Scientist: The target is an AraC-type DNA-binding protein from Actinomycetes, and the site mixes exposed arginines with a tyrosine, small polar groups and nonpolar patches. How does an 86-residue minibinder satisfy the charges while covering the greasy parts?

The target sequence is: MTPQELENLAHLRRARDLIDREYARPLDVPTMAARALMSPAHFSRRFRAAYGETPYSYLMTRRIERAMALLRDGASVTDACLAVGATSLGSFSSSFTEITGETPSAYRRREHSAVRAMPSCIAQAHTRPVRAARPARESTRESSRIEEAGGSAAA

The starting binder is: MSEEEKELEEREDRVLRLAYKLGEEALEKYEKLGMNEEHARLALKEGRKIVDEALEKLETEVAKDIAEDAFLMYKDKVHRKLREAQ

This is the structural model for those sequences.
Amino acid sequence: MTPQELENLAHLRRARDLIDREYARPLDVPTMAARALMSPAHFSRRFRAAYGETPYSYLMTRRIERAMALLRDGASVTDACLAVGATSLGSFSSSFTEITGETPSAYRRREHSAVRAMPSCIAQAHTRPVRAARPARESTRESSRIEEAGGSAAA
Amino acid sequence: MSEEEKELEEREDRVLRLAYKLGEEALEKYEKLGMNEEHARLALKEGRKIVDEALEKLETEVAKDIAEDAFLMYKDKVHRKLREAQ
């Protein structure tokens, strides 16, 4: 790993930590990339390589985790949406369902007694959604083809 | 990484940088006109077109994911500006 790559990894770690702290604020990828001295595209590619998902996907997952906690505590779906910095109820509901597997309303209605009895840090770890890989839009064959070919020559 | 892979990555990064720039300019334009429901609709339409044109030039799934995330973030910004103006 080059000195520049080590510096870039440090920048990526700081960006991840920023998202973890401030996901409810209006963060955007160009701003995070600029802090890392990278273009938005380069930053997103490097972040995905380092952490397994794009910066925007990472941000949305953090927001949904917080929304889950708010819904367990009785917040309305609308209030949870606003509190996590989401700007559209429709978008929020779709992302919530994609990430958690159920609508915000269904999640809010479910009984959460066991989770509410936990310390907050343990509850968050216990309820954190495991985000599936993003569904392919058209095809993953181009990426798969590259990976298949890569197995031919390398030591 | 192969030389071909590096060239593809650089080309796709240029496509994505242009899309980000055009989206920023589009949002700025509608913000200066005064954000309302009609201008938000037009801004979203323009942003979708910018990203669709980028997608036509992108080959890798990683770059396409980045482009769609850019549109989703752009949409969030438009909605936020609309709400702030109301």

Colleague: Every structure and outcome here is a computed prediction, plausible but unconfirmed by measurement. On binder helix 1, E9 and D13 pair with target R45, while L16 and Y20 cover nonpolar spots. On helix 3, D65 meets several target arginines, and D69, L72, M73 and D76 surround target Y56. Each variant is compared with the baseline, the best design so far.

Scientist: Tell me whether the binder gains or loses affinity with L72Q and K77R.

Colleague: It loses a great deal of predicted affinity. Q72 still touches target Y56, but R77 lacks lysine's salt bridge to target D28. A polar amide may suit the tyrosine ring less than leucine does, though either replacement could be responsible.

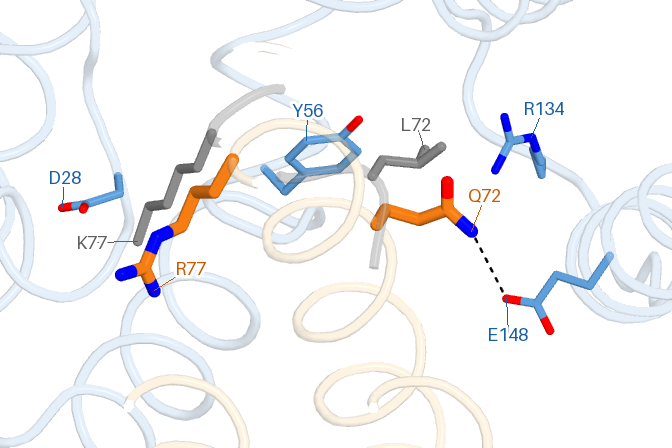
L72Q and K77R near target D28 and Y56, with old side chains gray, new ones orange and target residues blue. The close-ups each come from a single predicted structure, whose polar contacts are dashed; a bond that most other predictions lack is treated as absent in the text.

Scientist: Were the binder to carry M73V and K75R, how would it fare?

Colleague: Likely better, and this becomes the baseline. In a shifted pose, V73 keeps methionine's contacts with target V29 and Y56 and adds P30. K75 only grazes target S91, whereas R75 hydrogen-bonds to target Y56. Both replacements may help.

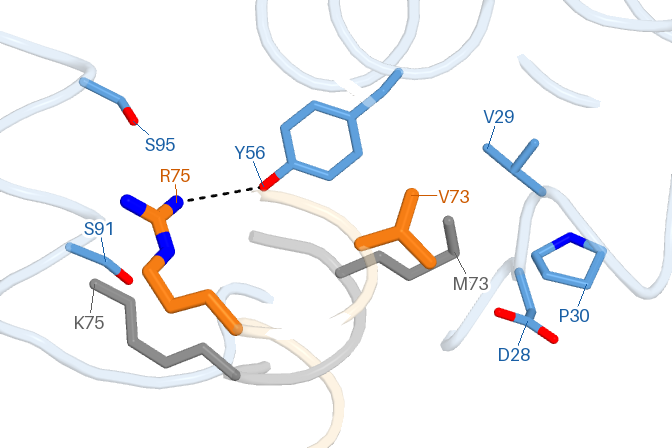
M73V and K75R with target V29, P30, Y56 and S91.

Scientist: Will the target be bound less tightly after E9D and R83H?

Colleague: Yes, far less tightly, as modelled. The shorter D9 keeps the salt bridge to target R45 but loses glutamate's packing there. Near the end of helix 3, H83 gives up arginine's hydrogen bond to the backbone of target A86. Reach may matter at either position.

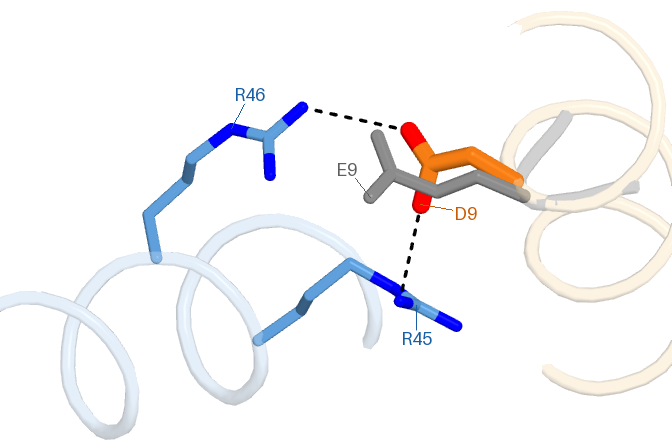
E9D near target R45 and R46, with the old binder overlaid on the new pose.

Scientist: How would E9M and R80K change engagement?

Colleague: They are predicted to weaken it. M9 rests against target R45 but cannot pair with its charge. On helix 3, K80 loses arginine's faint contacts with target P26 and T87, and binder R83 releases target A86. Added salt bridges from binder D65 apparently do not compensate.

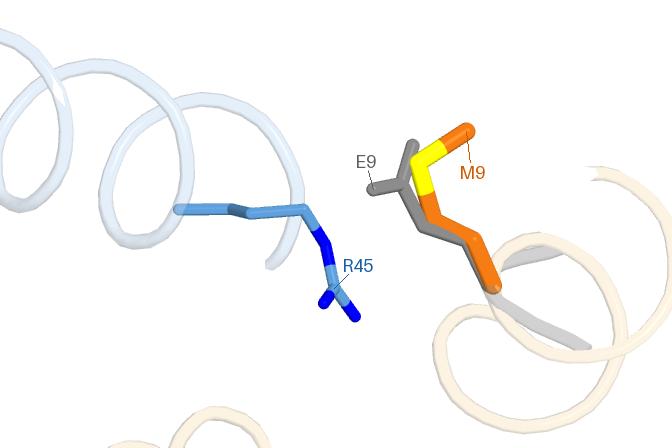
E9M beside target R45, with the old binder overlaid on the new pose.

Scientist: Does the E9Y and R17Q variant gain or lose affinity?

Colleague: Neither; predicted affinity is about the same, so the baseline stays. Y9 trades the salt bridge for packing and hydrogen bonds with target H42 and R45, while binder E12 takes over the charge pairing. Further along helix 1, Q17 sits more fully against target S39. These gains may offset the loss.

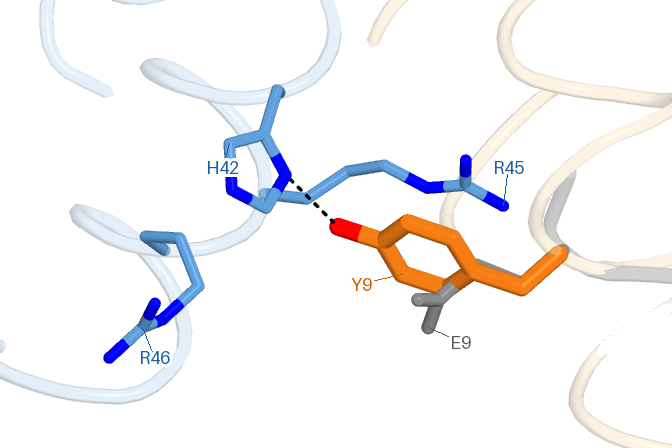
E9Y near target H42 and R45, with the old binder overlaid on the new pose.

Scientist: How would a binder carrying L72K and H79R fare?

Colleague: Likely far worse. K72 still touches target Y56, but brings charge where leucine is nonpolar. On the same helix, R79 exchanges histidine's contacts with target T87 and S88 for a hydrogen bond to target S91. The pose moves, and binder D76 loses its hydrogen bond to target T87.

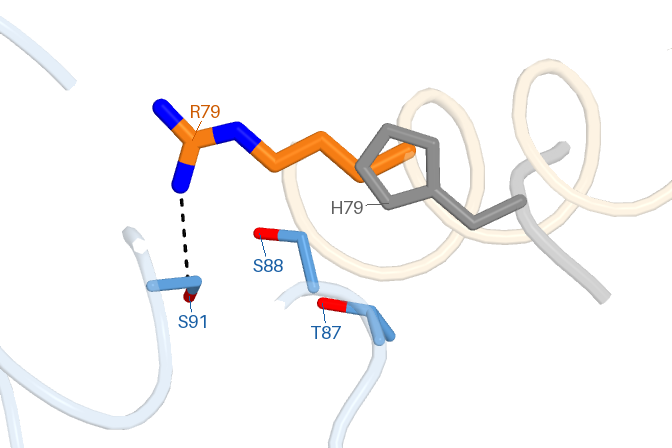
H79R with target T87, S88 and S91.

Scientist: Will binding be looser after D69M and D76H?

Colleague: Yes, it is expected to be much looser, and the binder has no reliable placement. In the baseline, D69 lies against target T54 and Y56, and D76 hydrogen-bonds to target Y56 and T87. Losing both carboxylates may disrupt that arrangement.

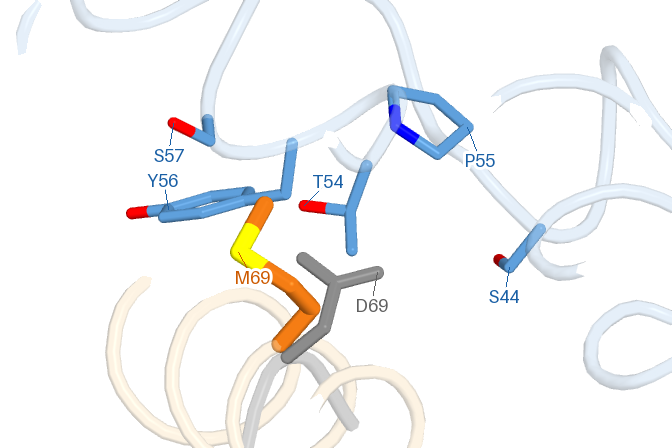
D69M overlaid on the baseline pose, near target T54 and Y56.

Scientist: What would V62Y and R83M do to engagement?

Colleague: They weaken it sharply in the prediction, leaving the pose uncertain. Tyrosine may be too large where V62, early in helix 3, meets target R48, and methionine cannot reproduce R83's hydrogen bond to target A86.

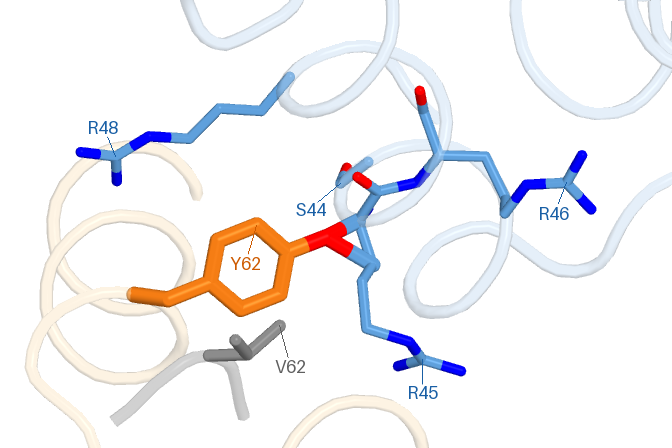
V62Y near target S44, R45 and R48.

Scientist: Tell me whether L16I with Y20F gains or loses affinity.

Colleague: It loses heavily in computed affinity. The pose shifts, yet I16 still meets target A41 and F20 still covers target P30 and P40. The contacts do not explain this loss.

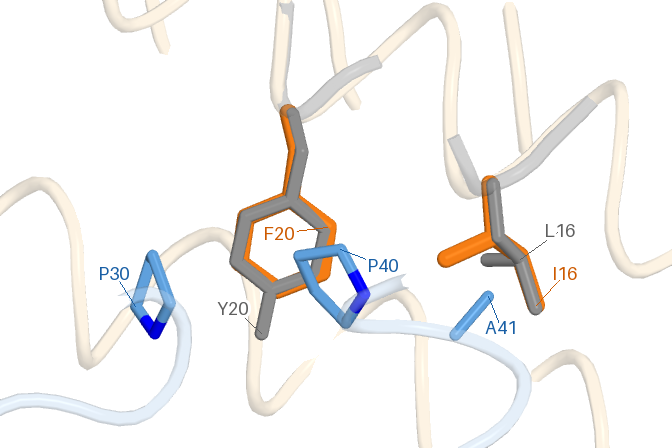
L16I and Y20F near target P30, P40 and A41, with the old binder overlaid on the new pose.

Scientist: Were the binder to carry E9D and R83E, how would it compare?

Colleague: Likely far worse, and no dependable pose emerges. The acid facing target R45 is shortened, and E83 cannot donate a hydrogen bond to target A86. Either could contribute.

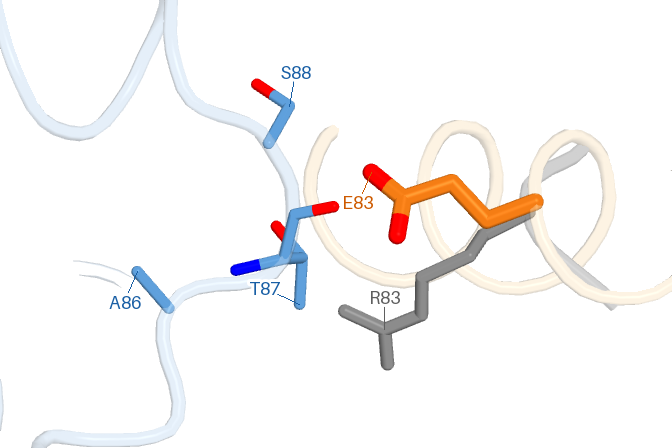
R83E overlaid on the baseline pose, near target A86, T87 and S88.

Scientist: Will the target be held less tightly after D65H and D76S?

Colleague: Yes, far less tightly by prediction, with the binder's position unresolved. Histidine removes the negative charge paired with target R48, and serine may not link target Y56 and T87 as D76 does.

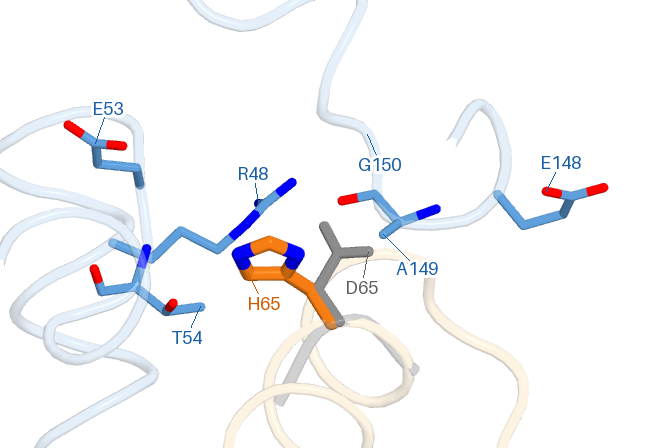
D65H overlaid on the baseline pose, near target R48, E53 and T54.

Scientist: How would Y20F and H79R change engagement?

Colleague: They greatly weaken modelled engagement, and the pose cannot be trusted. The ring facing target P30 and P40 loses its hydroxyl, and arginine may fit target T87 and S88 less well than histidine.

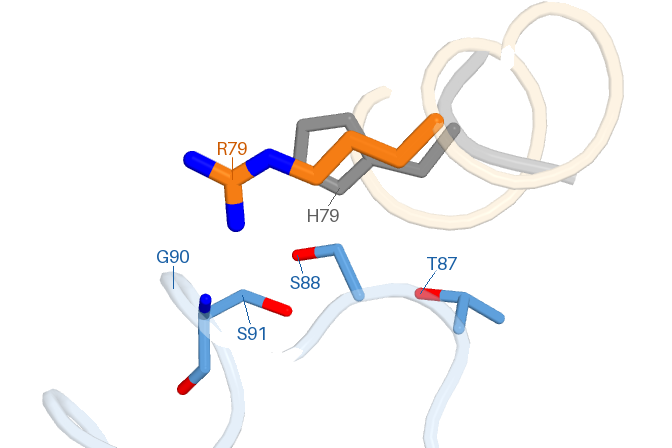
H79R overlaid on the baseline pose, near target T87, S88 and S91.

Scientist: Does V62Y with R75I gain or lose affinity?

Colleague: Predicted affinity falls steeply, with no clear pose. Tyrosine again adds bulk where valine meets target R48, and isoleucine cannot make R75's hydrogen bond to target Y56.

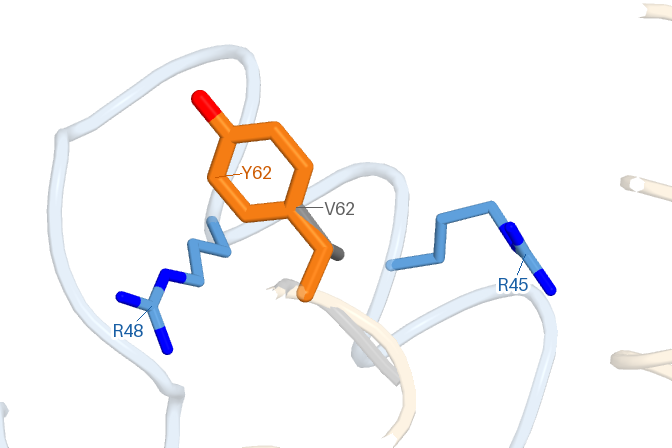
V62Y beside target R45 and R48.

Scientist: How would the binder fare with V73D and K77R?

Colleague: Likely better, and both replacements enter the baseline. As the pose shifts, D73 keeps valine's contacts with target V29 and Y56, trades target P30 for D28, and hydrogen-bonds to the backbone of target V29. R77 forms a salt bridge with target D28, which K77 only brushes. That positive charge may help the neighboring acids coexist.

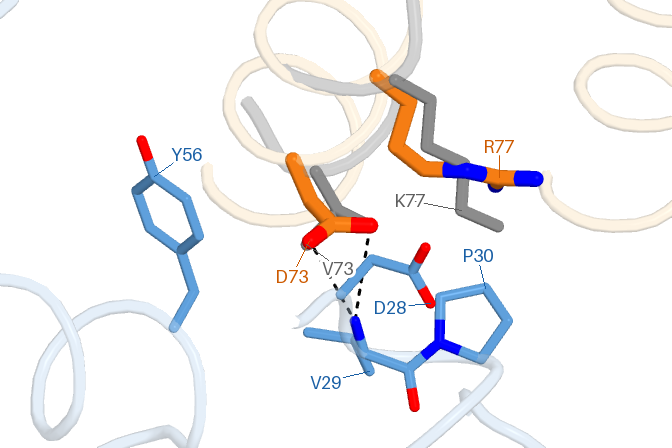
V73D and K77R near target D28, V29 and Y56, with the old binder overlaid on the new pose.

Scientist: Will binding be looser after V62D and R77K?

Colleague: No, it is predicted to be about equally tight, so the baseline stays. D62 replaces valine's packing with salt bridges to target R45 and R48, and K77 keeps the pairing with target D28. Exposed salt bridges may gain little over contact with water.

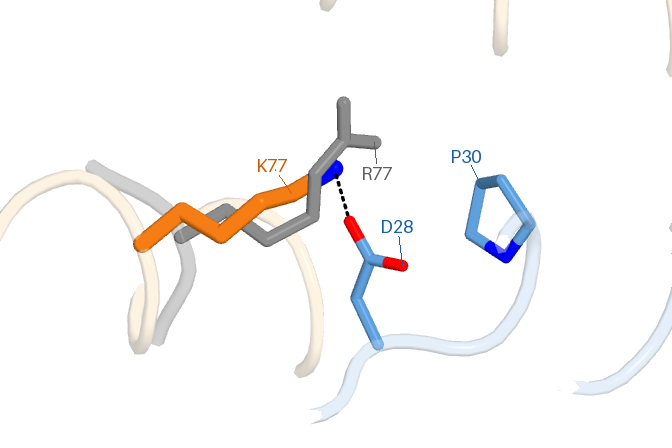
R77K near target D28 and P30.

Scientist: What would D73E and H79Y do to engagement?

Colleague: They are expected to weaken it. E73 keeps the backbone hydrogen bond but brings its charge close to target D28, which loses its bridge to binder R77. Y79 retains histidine's packing against target T87 and S88. Repulsion is plausible, though neither replacement is isolated.

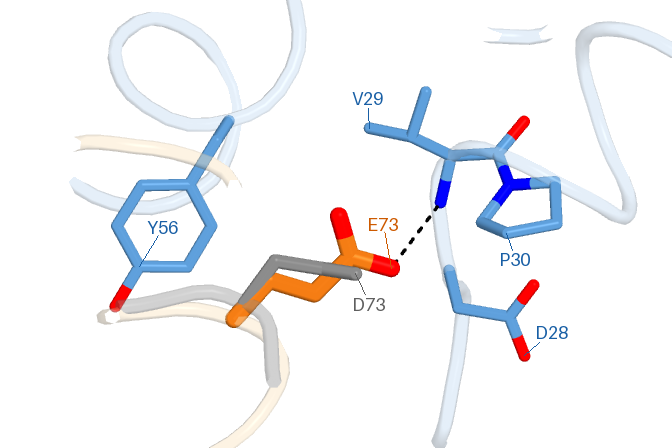
D73E with target D28, V29 and Y56.

Scientist: Tell me whether L44G with R77K gains or loses affinity.

Colleague: Neither; computed affinity is similar, and the baseline holds. On helix 2, G44 drops leucine's contact with target E148, while K77 still pairs with target D28. New polar contacts from binder D69 and D76 may compensate.

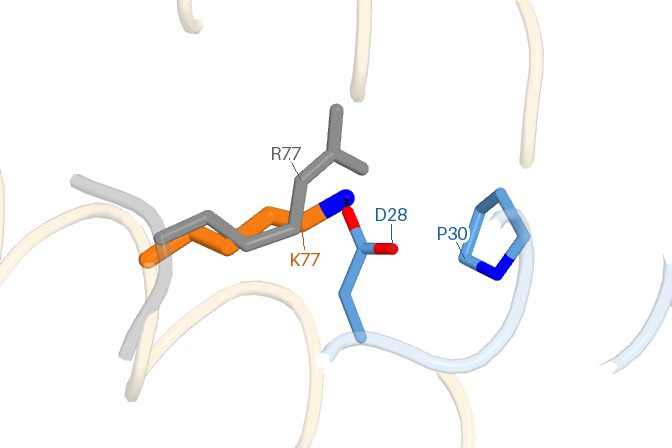
R77K beside target D28 and P30.

Scientist: Were the binder to carry L44K and E56D, how would it fare?

Colleague: Likely on par with the baseline, which stays. K44 only skims target E148, and neither acid at binder position 56, also on helix 2, makes a lasting target contact.

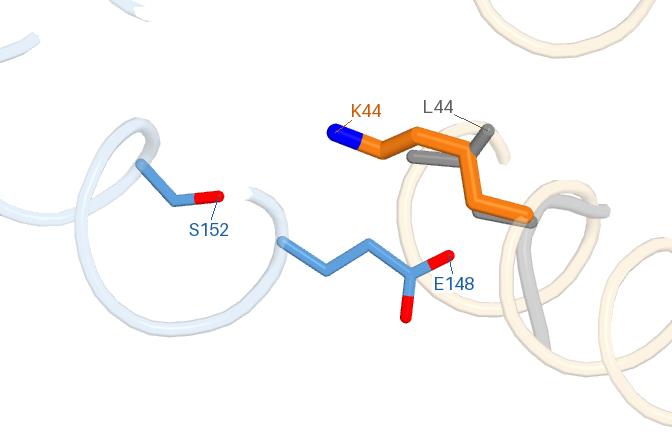
L44K near target E148 and S152.

Scientist: Which design ranks best overall?

Colleague: The one carrying M73D, K75R and K77R relative to the start, which it far outranks in the predictions.

Its sequence is: MSEEEKELEEREDRVLRLAYKLGEEALEKYEKLGMNEEHARLALKEGRKIVDEALEKLETEVAKDIAEDAFLDYRDRVHRKLREAQ

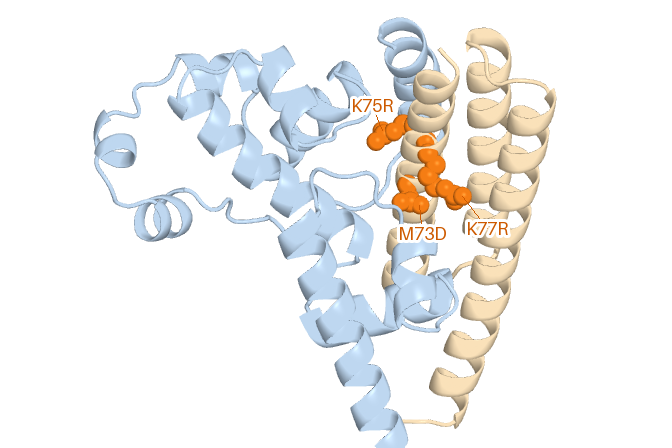
The final complex, with the target pale blue, the binder pale orange and side chains differing from the start as orange spheres.

Scientist: What does this target want from a binder?

Colleague: Replacements come in pairs, so individual preferences are inferences. The predictions favor surrounding target Y56 with nonpolar L72 and hydrogen-bonding D69, R75 and D76. They favor a short acid at binder position 73 for the backbone of target V29, with arginine or lysine at 77 for target D28. Binder E9, D13 and D65 answer the target's arginines, L16 and Y20 cover its nonpolar patches, and H79 and R83 meet the loop around target T87.

Binder positions 44 and 56 appear tolerant, and tyrosine can serve at 9 alongside Q17. The predictions disfavor variants with aspartate at 9, tyrosine at 62, polar side chains at 72, glutamate at 73 or arginine at 79, and those that give up Y20, D76 or R83.